Mutating a nanobody against a horse lipocalin-family protein

The target is a lipocalin/cytosolic fatty-acid binding domain-containing protein from Equus.

Target sequence: MKILLLTLVLGVVCADQEPQSETDYSLTPGEWYTTSIASDDTEKIQENGPLRGYSRRIECISNCSTVAITFYQKINGECRKYIVVGTSTKDDIYKVDFLGENYFQFIFKSSDSLVIYGENVDDEGKVTLVTELLAKEHSVSEQDYQKFKELTEEKGIPAENIEDIINTDDCPN

Starting nanobody, numbered sequentially along the chain: QVQLVESGGGLVQAGGSLRLSCAASGFLSSAYVLAWYRQAPGKEREWVAAILIHFDITKYADSVKGRFTISRDNAKNTVYLQMNSLKPEDTAVYYCYVKALGEYWGQGTQVTVSA

Predicted structure:
Amino acid sequence: MKILLLTLVLGVVCADQEPQSETDYSLTPGEWYTTSIASDDTEKIQENGPLRGYSRRIECISNCSTVAITFYQKINGECRKYIVVGTSTKDDIYKVDFLGENYFQFIFKSSDSLVIYGENVDDEGKVTLVTELLAKEHSVSEQDYQKFKELTEEKGIPAENIEDIINTDDCPN
Amino acid sequence: QVQLVESGGGLVQAGGSLRLSCAASGFLSSAYVLAWYRQAPGKEREWVAAILIHFDITKYADSVKGRFTISRDNAKNTVYLQMNSLKPEDTAVYYCYVKALGEYWGQGTQVTVSA
């Protein structure tokens, strides 16, 4: 387990949401809760899975060129809080170190939800594909859920690999 | 059916260069990950380099960073590994790997680097 020593908590750098273009899926900072997650390696996202993350907050730093992500990992019923810091590349792709290297991109945004596509590269070079559906209100509309399912399949992850995890989120705020 | 065929291996002196090719029949444009692995005698297969296709990111094992370059040519359905500044410890069988709806491996090509 590396990453445990990330103790830096930065204040919100982007105090307001930046204006968005018609096709801009850029990050919207704030409180976000993971409702569903999918992966091509379902063992990684099932209960006690290492990539089963329960999001709490996403913060922007330096005009969102750097982000701080607060989430819980739940192992044997125990919630462990992590704050990880990621930097954007020139193509709106963020890199974060957590159980290897993670590259992710926001691929859909609505007023109430956010979809993230990511790839985890472990120490042995194995790549795991992940999609996440985040919500502001602990649930999403049927329309946004169907969009998440569609996007998940577009990334080559079978829809039957979706885990609806919000009902297992008993971690602190 | 998906088939991966490596070529370009051989014997080279330390400090030399080789270019490996991997011809992929049938689906390279639908892949998510392209990679090269290698296996030295008596050792486990280890990752060397990868392309994360969606992000267009290349990654390298520390032991080859700065010396090897992975690339692809979609028109030819081919993945390449350019190996420069070769060292005797680079001696191994090199395997092409493609991740798509499944995982696919080539048969391997021998690279031998003499002192």
């Amino acid at each position: 387990m590396k990453i445990l020593l990330l103790t830096l908590v930065l204040g919100v750098v982007c105090a307001d949401q930046e204006p968005q273009s018609e096709t801009d899926y850029s990050l919207t900072p704030g409180e976000w809760y993971t409702t569903s997650i999918a992966s091509d390696d379902t063992e990684k996202i099932q209960e006690n899975g290492p990539l089963r993350g329960y999001s709490r907050r996403i913060e922007c730093i330096s005009n969102c060129s750097t982000v701080a992500i607060t989430f819980y990992q739940k192992i044997n019923g125990e919630c462990r809080k992590y704050i990880v810091v990621g930097t954007s590349t020139k193509d709106d792709i963020y890199k974060v170190d957590f159980l290897g290297e993670n590259y992710f991109q926001f691929i859909f945004k609505s007023s109430d939800s956010l979809v993230i596509y990511g790839e985890n590269v472990d120490d042995e070079g194995k790549v795991t594909l992940v999609t996440e559906l985040l919500a502001k209100e602990h649930s999403v509309s049927e329309q946004d859920y169907q969009k998440f399912k569609e996007l998940t399949e577009e990334k080559g992850i079978p829809a039957e690999n979706i885990e609806d995890i919000i009902n297992t989120d008993d971690c602190p705020n | 059916q998906v088939q991966l065929v490596e070529s370009g291996g051989g014997l080279v002196q330390a400090g030399g260069s080789l270019r490996l090719s991997c011809a992929a029949s049938g689906f390279l444009s639908s892949a998510y990950v392209l990679a090269w692995y290698r296996q030295a005698p008596g050792k486990e297969r280890e990752w060397v380099a990868a392309i994360l296709i969606h992000f267009d990111i290349t990654k390298y094992a520390d032991s080859v960073k700065g010396r090897f370059t992975i690339s692809r040519d979609n028109a030819k359905n081919t993945v390449y590994l350019q190996m420069n500044s070769l060292k005797p410890e680079d001696t191994a069988v090199y395997y092409c790997y493609v991740k798509a709806l499944g995982e696919y491996w080539g048969q391997g090509t021998q690279v031998t680097v003499s002192a």

All structures and binding effects here are computed rather than measured, so they may be mistaken.

1. Tyrosine in place of Ile57, in the nanobody's CDR2, is inferior by the score. Both side chains rest against the target's Tyr103, so the larger ring finds no new partner. That unchanged contact does not explain the decline, and the starting design remains the template, the best design so far.

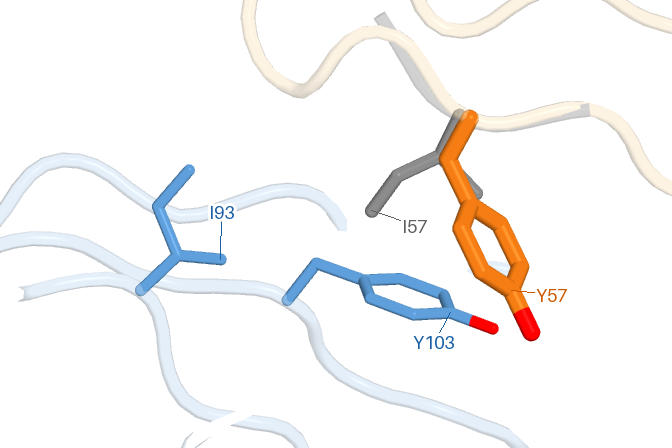
Tyrosine in place of Ile57 near target Ile93 and Tyr103, with the old side chain gray, the new one orange and target residues blue. Dashes in these pictures mark polar contacts in a single prediction; a bond that most other predictions lack is treated as absent in the text.

2. Glycine in place of Leu101, in CDR3, makes a better predicted binder. The leucine has no lasting contact with the target, and the glycine only grazes the target's Gly156. Removing unused bulk, or freeing the backbone, may help the loop settle. This design becomes the template.

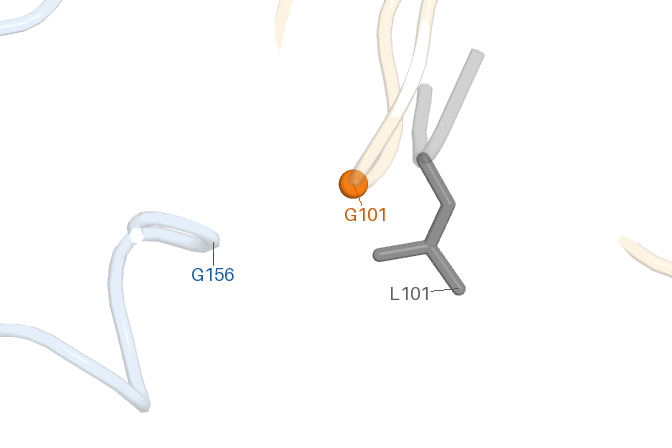
Glycine in place of Leu101, near target Gly156.

3. With valine in place of Leu52, in CDR2, the design is far inferior by the score. The template's leucine lies against the target's Tyr103, Val121 and Val127, a hydrophobic patch on its strands, while the mutant cannot be placed reliably. Valine is shorter and branches next to the backbone, so it plausibly fits this patch less well. Leu52 stays.

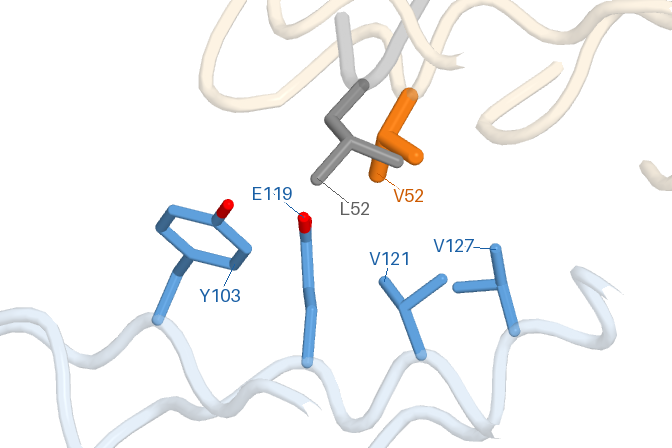
Valine in place of Leu52, with target Tyr103, Glu119, Val121 and Val127.

4. Arginine in place of Phe55, also in CDR2, yields a much poorer predicted binder. The phenyl ring sits among the target's Ile93, Tyr103, Phe104, Tyr117 and Glu119; with arginine, no dependable complex emerges. Although Glu119 offers an opposite charge, the surroundings are mostly nonpolar and probably suit a ring better than a charged group. The template is unchanged.

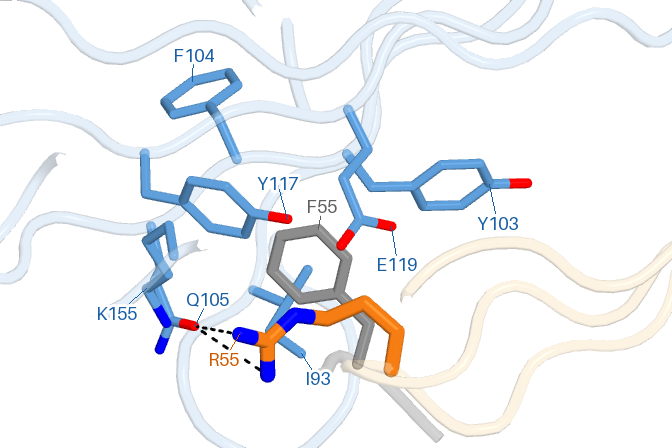
Arginine in place of Phe55, with target residues including Ile93, Tyr103, Phe104, Tyr117 and Glu119.

5. Arginine in place of Tyr32, in CDR1, together with leucine in place of Phe55, is inferior by the score. Tyr32 touches the target's Leu129, Lys155 and Gly156 and hydrogen-bonds to the Gly156 backbone. Arg32 keeps the first two contacts and bonds to the Lys155 backbone instead. Leu55 holds most of the ring's neighbors, exchanging Phe104 for Gln105. Either a positive charge beside a lysine or the loss of a flat aromatic face could be costly, and neither mutation is kept.

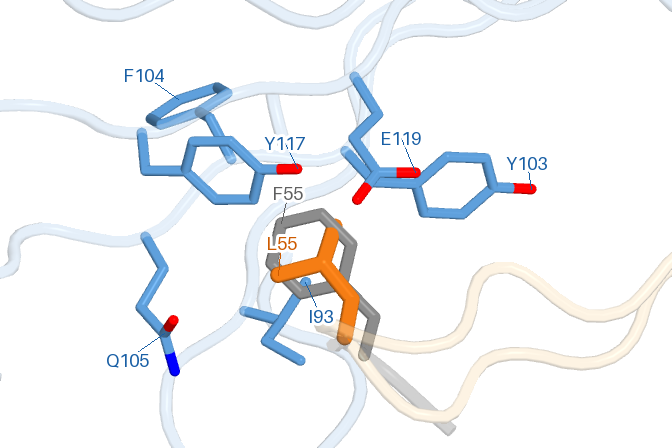
Leucine in place of Phe55, with target Ile93, Tyr103, Phe104, Gln105, Tyr117 and Glu119.

6. Pairing phenylalanine in place of Tyr32 with glutamate in place of Phe55 gives a far poorer predicted binder. Its position on the target is too uncertain to read contacts from. Phe32 lacks only the tyrosine's hydroxyl, whereas Glu55 would bring a negative charge into a largely hydrophobic site beside the target's Glu119. The glutamate is the likelier cause, though the two are not separated here. Both are dropped.

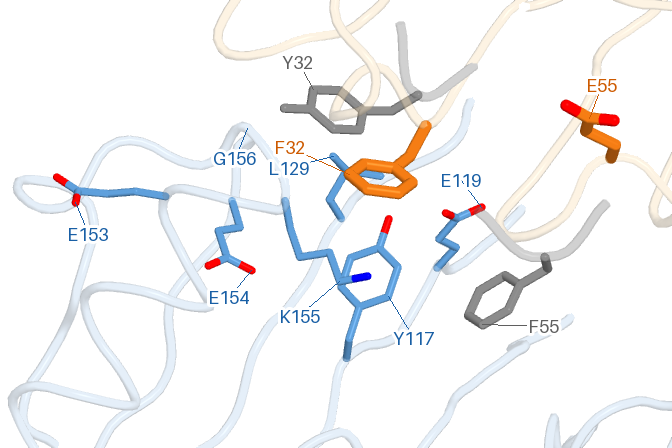
Phenylalanine in place of Tyr32 and glutamate in place of Phe55, with target residues including Tyr117, Glu119, Leu129 and Lys155.

7. Arginine in place of Lys99 and leucine in place of Gly101, both in CDR3, leave the design far inferior by the score. Lys99 forms a salt bridge with the target's Asp40 and a hydrogen bond to the backbone of its Val127. Arg99 keeps the bridge but loses the backbone bond, perhaps because its broad tip fits differently. Leu101 merely brushes Gly156, and it undoes the helpful mutation of trial 2, so arginine cannot take all the blame. Lys99 and Gly101 remain.

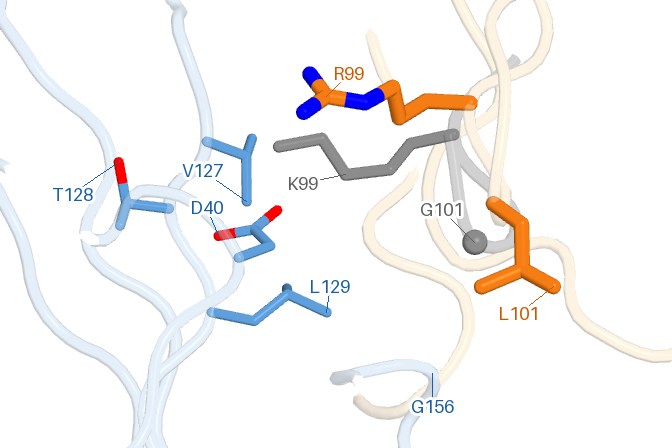
Arginine in place of Lys99 and leucine in place of Gly101, with target residues including Asp40, Val127, Leu129 and Gly156.

8. Alanine in place of Ser29, in CDR1, is about level with the template by the score. Neither residue makes a steady contact with the target. Elsewhere, the nanobody's His54 gains a hydrogen bond to the backbone of the target's Lys155, without evident benefit. The serine is retained.

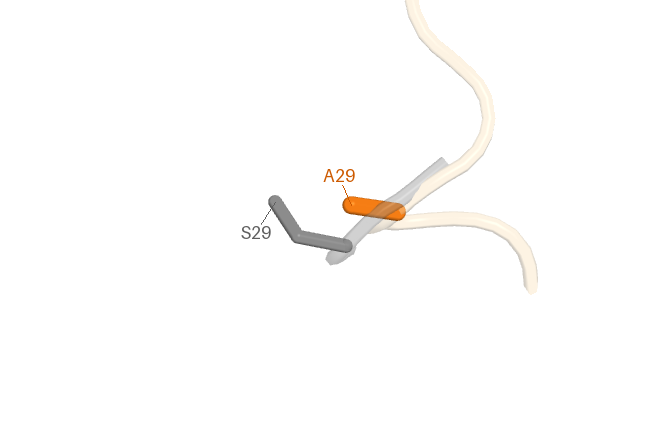
Alanine in place of Ser29, with no target residue close enough to be drawn.

9. Asparagine in place of Ser30, the next CDR1 residue, leaves predicted binding essentially unchanged. This position also stays clear of the target before and after, so exchanging one small polar side chain for another probably has little to act on. The template keeps Ser30.

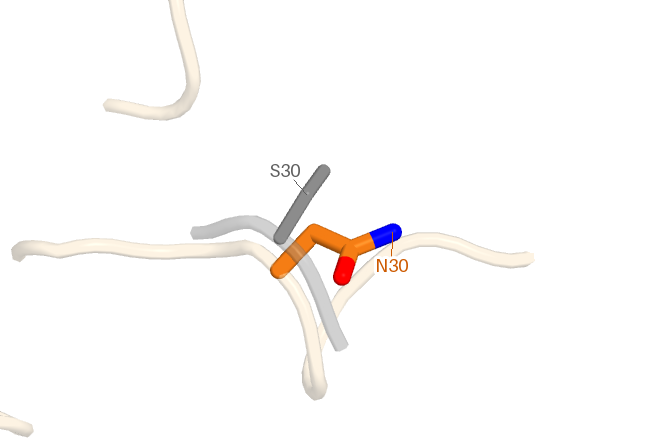
Asparagine in place of Ser30, with no target residue near enough to appear.

10. Phenylalanine in place of Tyr32, combined with methionine in place of Ala100 in CDR3, is superior by the score. Phe32 still lies against the target's Leu129, Lys155 and Gly156 but gives up the backbone hydrogen bond. Position 100 has no regular target partner in either form, and the nanobody's Leu52 loses touch with Val127. These contacts do not account for the gain, which cannot be assigned to one mutation. The result does suggest that the tyrosine's hydroxyl is dispensable, and it strengthens the case against glutamate in trial 6. Both mutations enter the template.

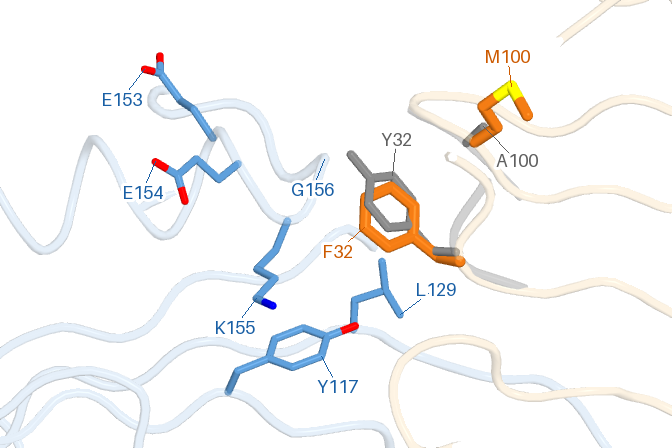
Phenylalanine in place of Tyr32 and methionine in place of Ala100, with target residues including Leu129, Glu154, Lys155 and Gly156.

11. A much poorer predicted binder results from valine in place of Leu52 plus proline in place of Phe55. In the template, Leu52 meets the target's Tyr103 and Val121 while Phe55 occupies the site around Tyr103 and Tyr117. The double mutant has no trustworthy binding arrangement. Proline removes the aromatic ring and constrains the loop, but valine was already very damaging alone, so proline's share is unknown. Neither is adopted.

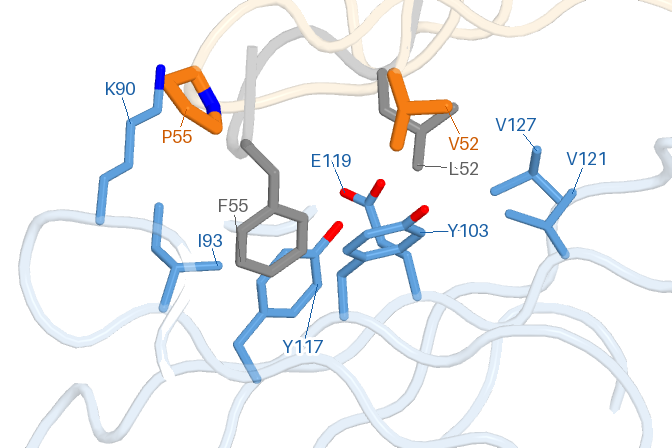
Proline in place of Phe55 and valine in place of Leu52, laid onto the earlier design's pose, with target residues including Ile93, Tyr103, Tyr117 and Val121.

12. Tyrosine in place of Phe32, along with tryptophan in place of Phe55, makes a poorer predicted binder. Tyr32 keeps the same neighbors and hydrogen-bonds to the backbone of the target's Lys155 and Gly156. Trp55 preserves the phenylalanine's contacts, adds Gln105 and Gly118, and hydrogen-bonds to Glu119, while the nanobody's Leu52 regains Val127. More contacts evidently need not mean a better design. The bigger ring may crowd its site, or the restored hydroxyl may be a liability. The template keeps both phenylalanines.

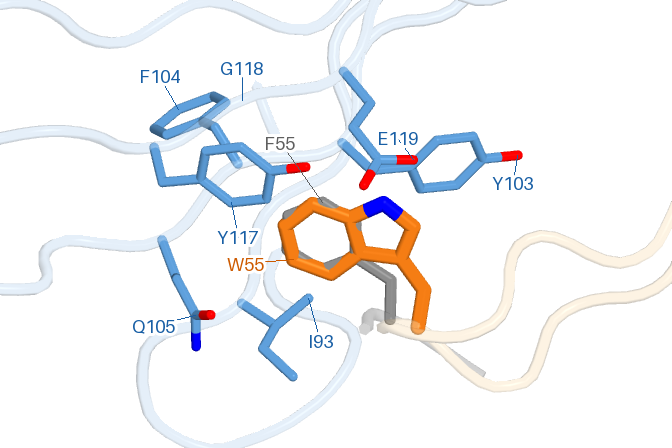
Tryptophan in place of Phe55, with target residues including Tyr103, Gln105, Tyr117, Gly118 and Glu119.

13. With leucine in place of Val33, in CDR1, and isoleucine in place of Leu52, the design is far inferior by the score. The template's Val33 rests on the target's Val127, and Leu52 on Tyr103 and Val121; the mutant cannot be positioned with confidence. Both mutations preserve hydrophobicity, which points to shape. Isoleucine branches next to the backbone, as valine does at position 52, though the longer Leu33 could also be responsible. Both are discarded.

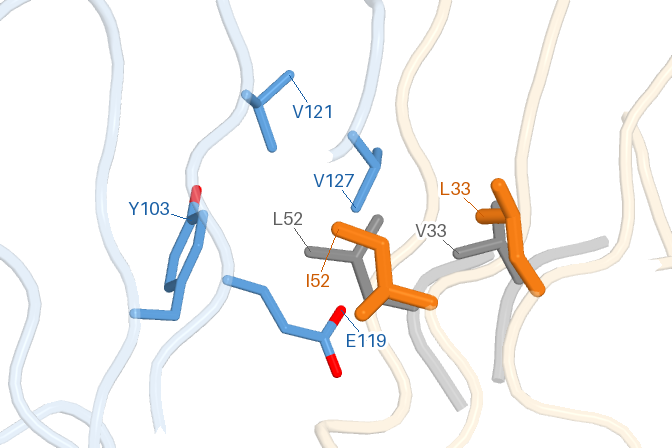
Isoleucine in place of Leu52 and leucine in place of Val33, with target Tyr103, Glu119, Val121 and Val127.

14. Proline in place of Phe32, with valine in place of Ile53 in CDR2, gives a better predicted binder. Pro32 touches only the target's Leu129, releasing Lys155 and Gly156, and position 53 has no steady target contact either way. The nanobody's His54 trades its hydrogen bond to Gln105 for one to the Lys155 backbone and also leans on that lysine, while Leu52 recovers Val127. A smaller, more rigid residue at position 32 may let CDR2 seat better, but neither mutation is tested alone. Both are carried forward in the template.

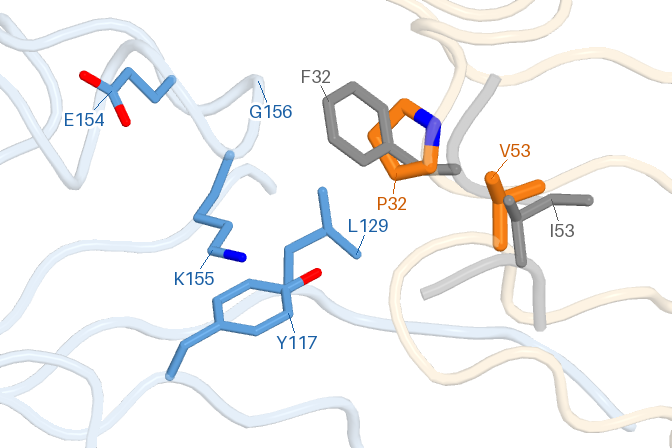
Proline in place of Phe32 and valine in place of Ile53, with target Tyr117, Leu129, Glu154, Lys155 and Gly156.

15. Glycine in place of Phe55 is far inferior by the score. The ring's contacts with the target's Ile93, Tyr103, Phe104, Gln105, Tyr117 and Glu119 all vanish, and the nanobody's His54 loses Tyr117 and Lys155. Val53 now touches Glu119 and bonds to it through its own backbone, which does not compensate. The ring appears both to fill its site and to position the surrounding loop. Phe55 stays.

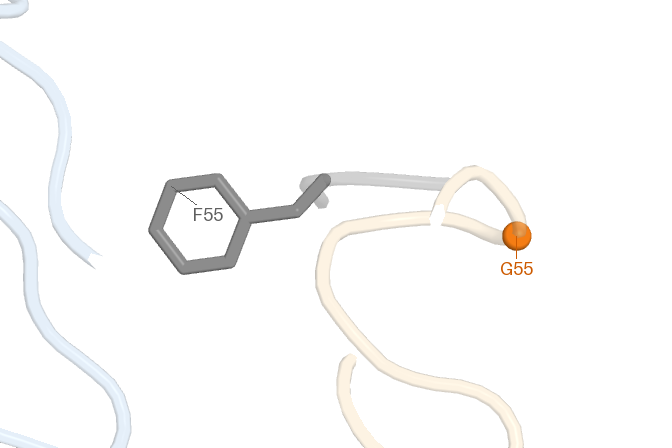
Glycine in place of Phe55, with the old binder laid onto the new pose and no target residue close enough to be drawn.

The best design overall comes from trial 14. It differs from the start at Pro32, Val53, Met100 and Gly101, and is a far better predicted binder with a confidently modelled interface.

Final sequence: QVQLVESGGGLVQAGGSLRLSCAASGFLSSAPVLAWYRQAPGKEREWVAAILVHFDITKYADSVKGRFTISRDNAKNTVYLQMNSLKPEDTAVYYCYVKMGGEYWGQGTQVTVSA

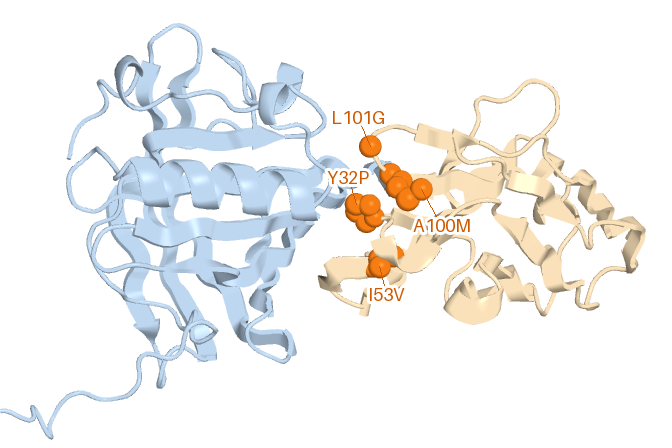
The final complex, with the target pale blue, the nanobody pale orange and the side chains that differ from the start as orange spheres.

The predictions favor a binder that anchors CDR2 on the target's strands with well-fitted hydrophobic side chains. Position 55 is best served by phenylalanine, set among the target's Ile93, Tyr103, Phe104 and Tyr117. Position 52 favors leucine against Tyr103, Val121 and Val127, with isoleucine at 57 beside Tyr103 and valine at 33 on Val127. At position 32, a compact proline on Leu129 is enough.

Polar contacts surround this core in the final model. The nanobody's Lys99 pairs with the target's Asp40 and bonds to the Val127 backbone, Lys59 pairs with Glu101, Asp56 pairs with Lys90, and His54 bonds to the Lys155 backbone. Framework Trp47 rests on the target's Glu124 and Gly125. Of these nanobody residues only Lys99 is varied, so the importance of the others is untested. Glycine is preferred over leucine at nanobody position 101, while the mutations tried at 29 and 30 matter little.

The predictions argue against a charged or missing side chain at position 55, valine at 52 and tyrosine at 57. More tentatively, because they come only in paired mutations, they also disfavor leucine, proline or tryptophan at 55, isoleucine at 52, leucine at 33 and arginine at 32 or 99.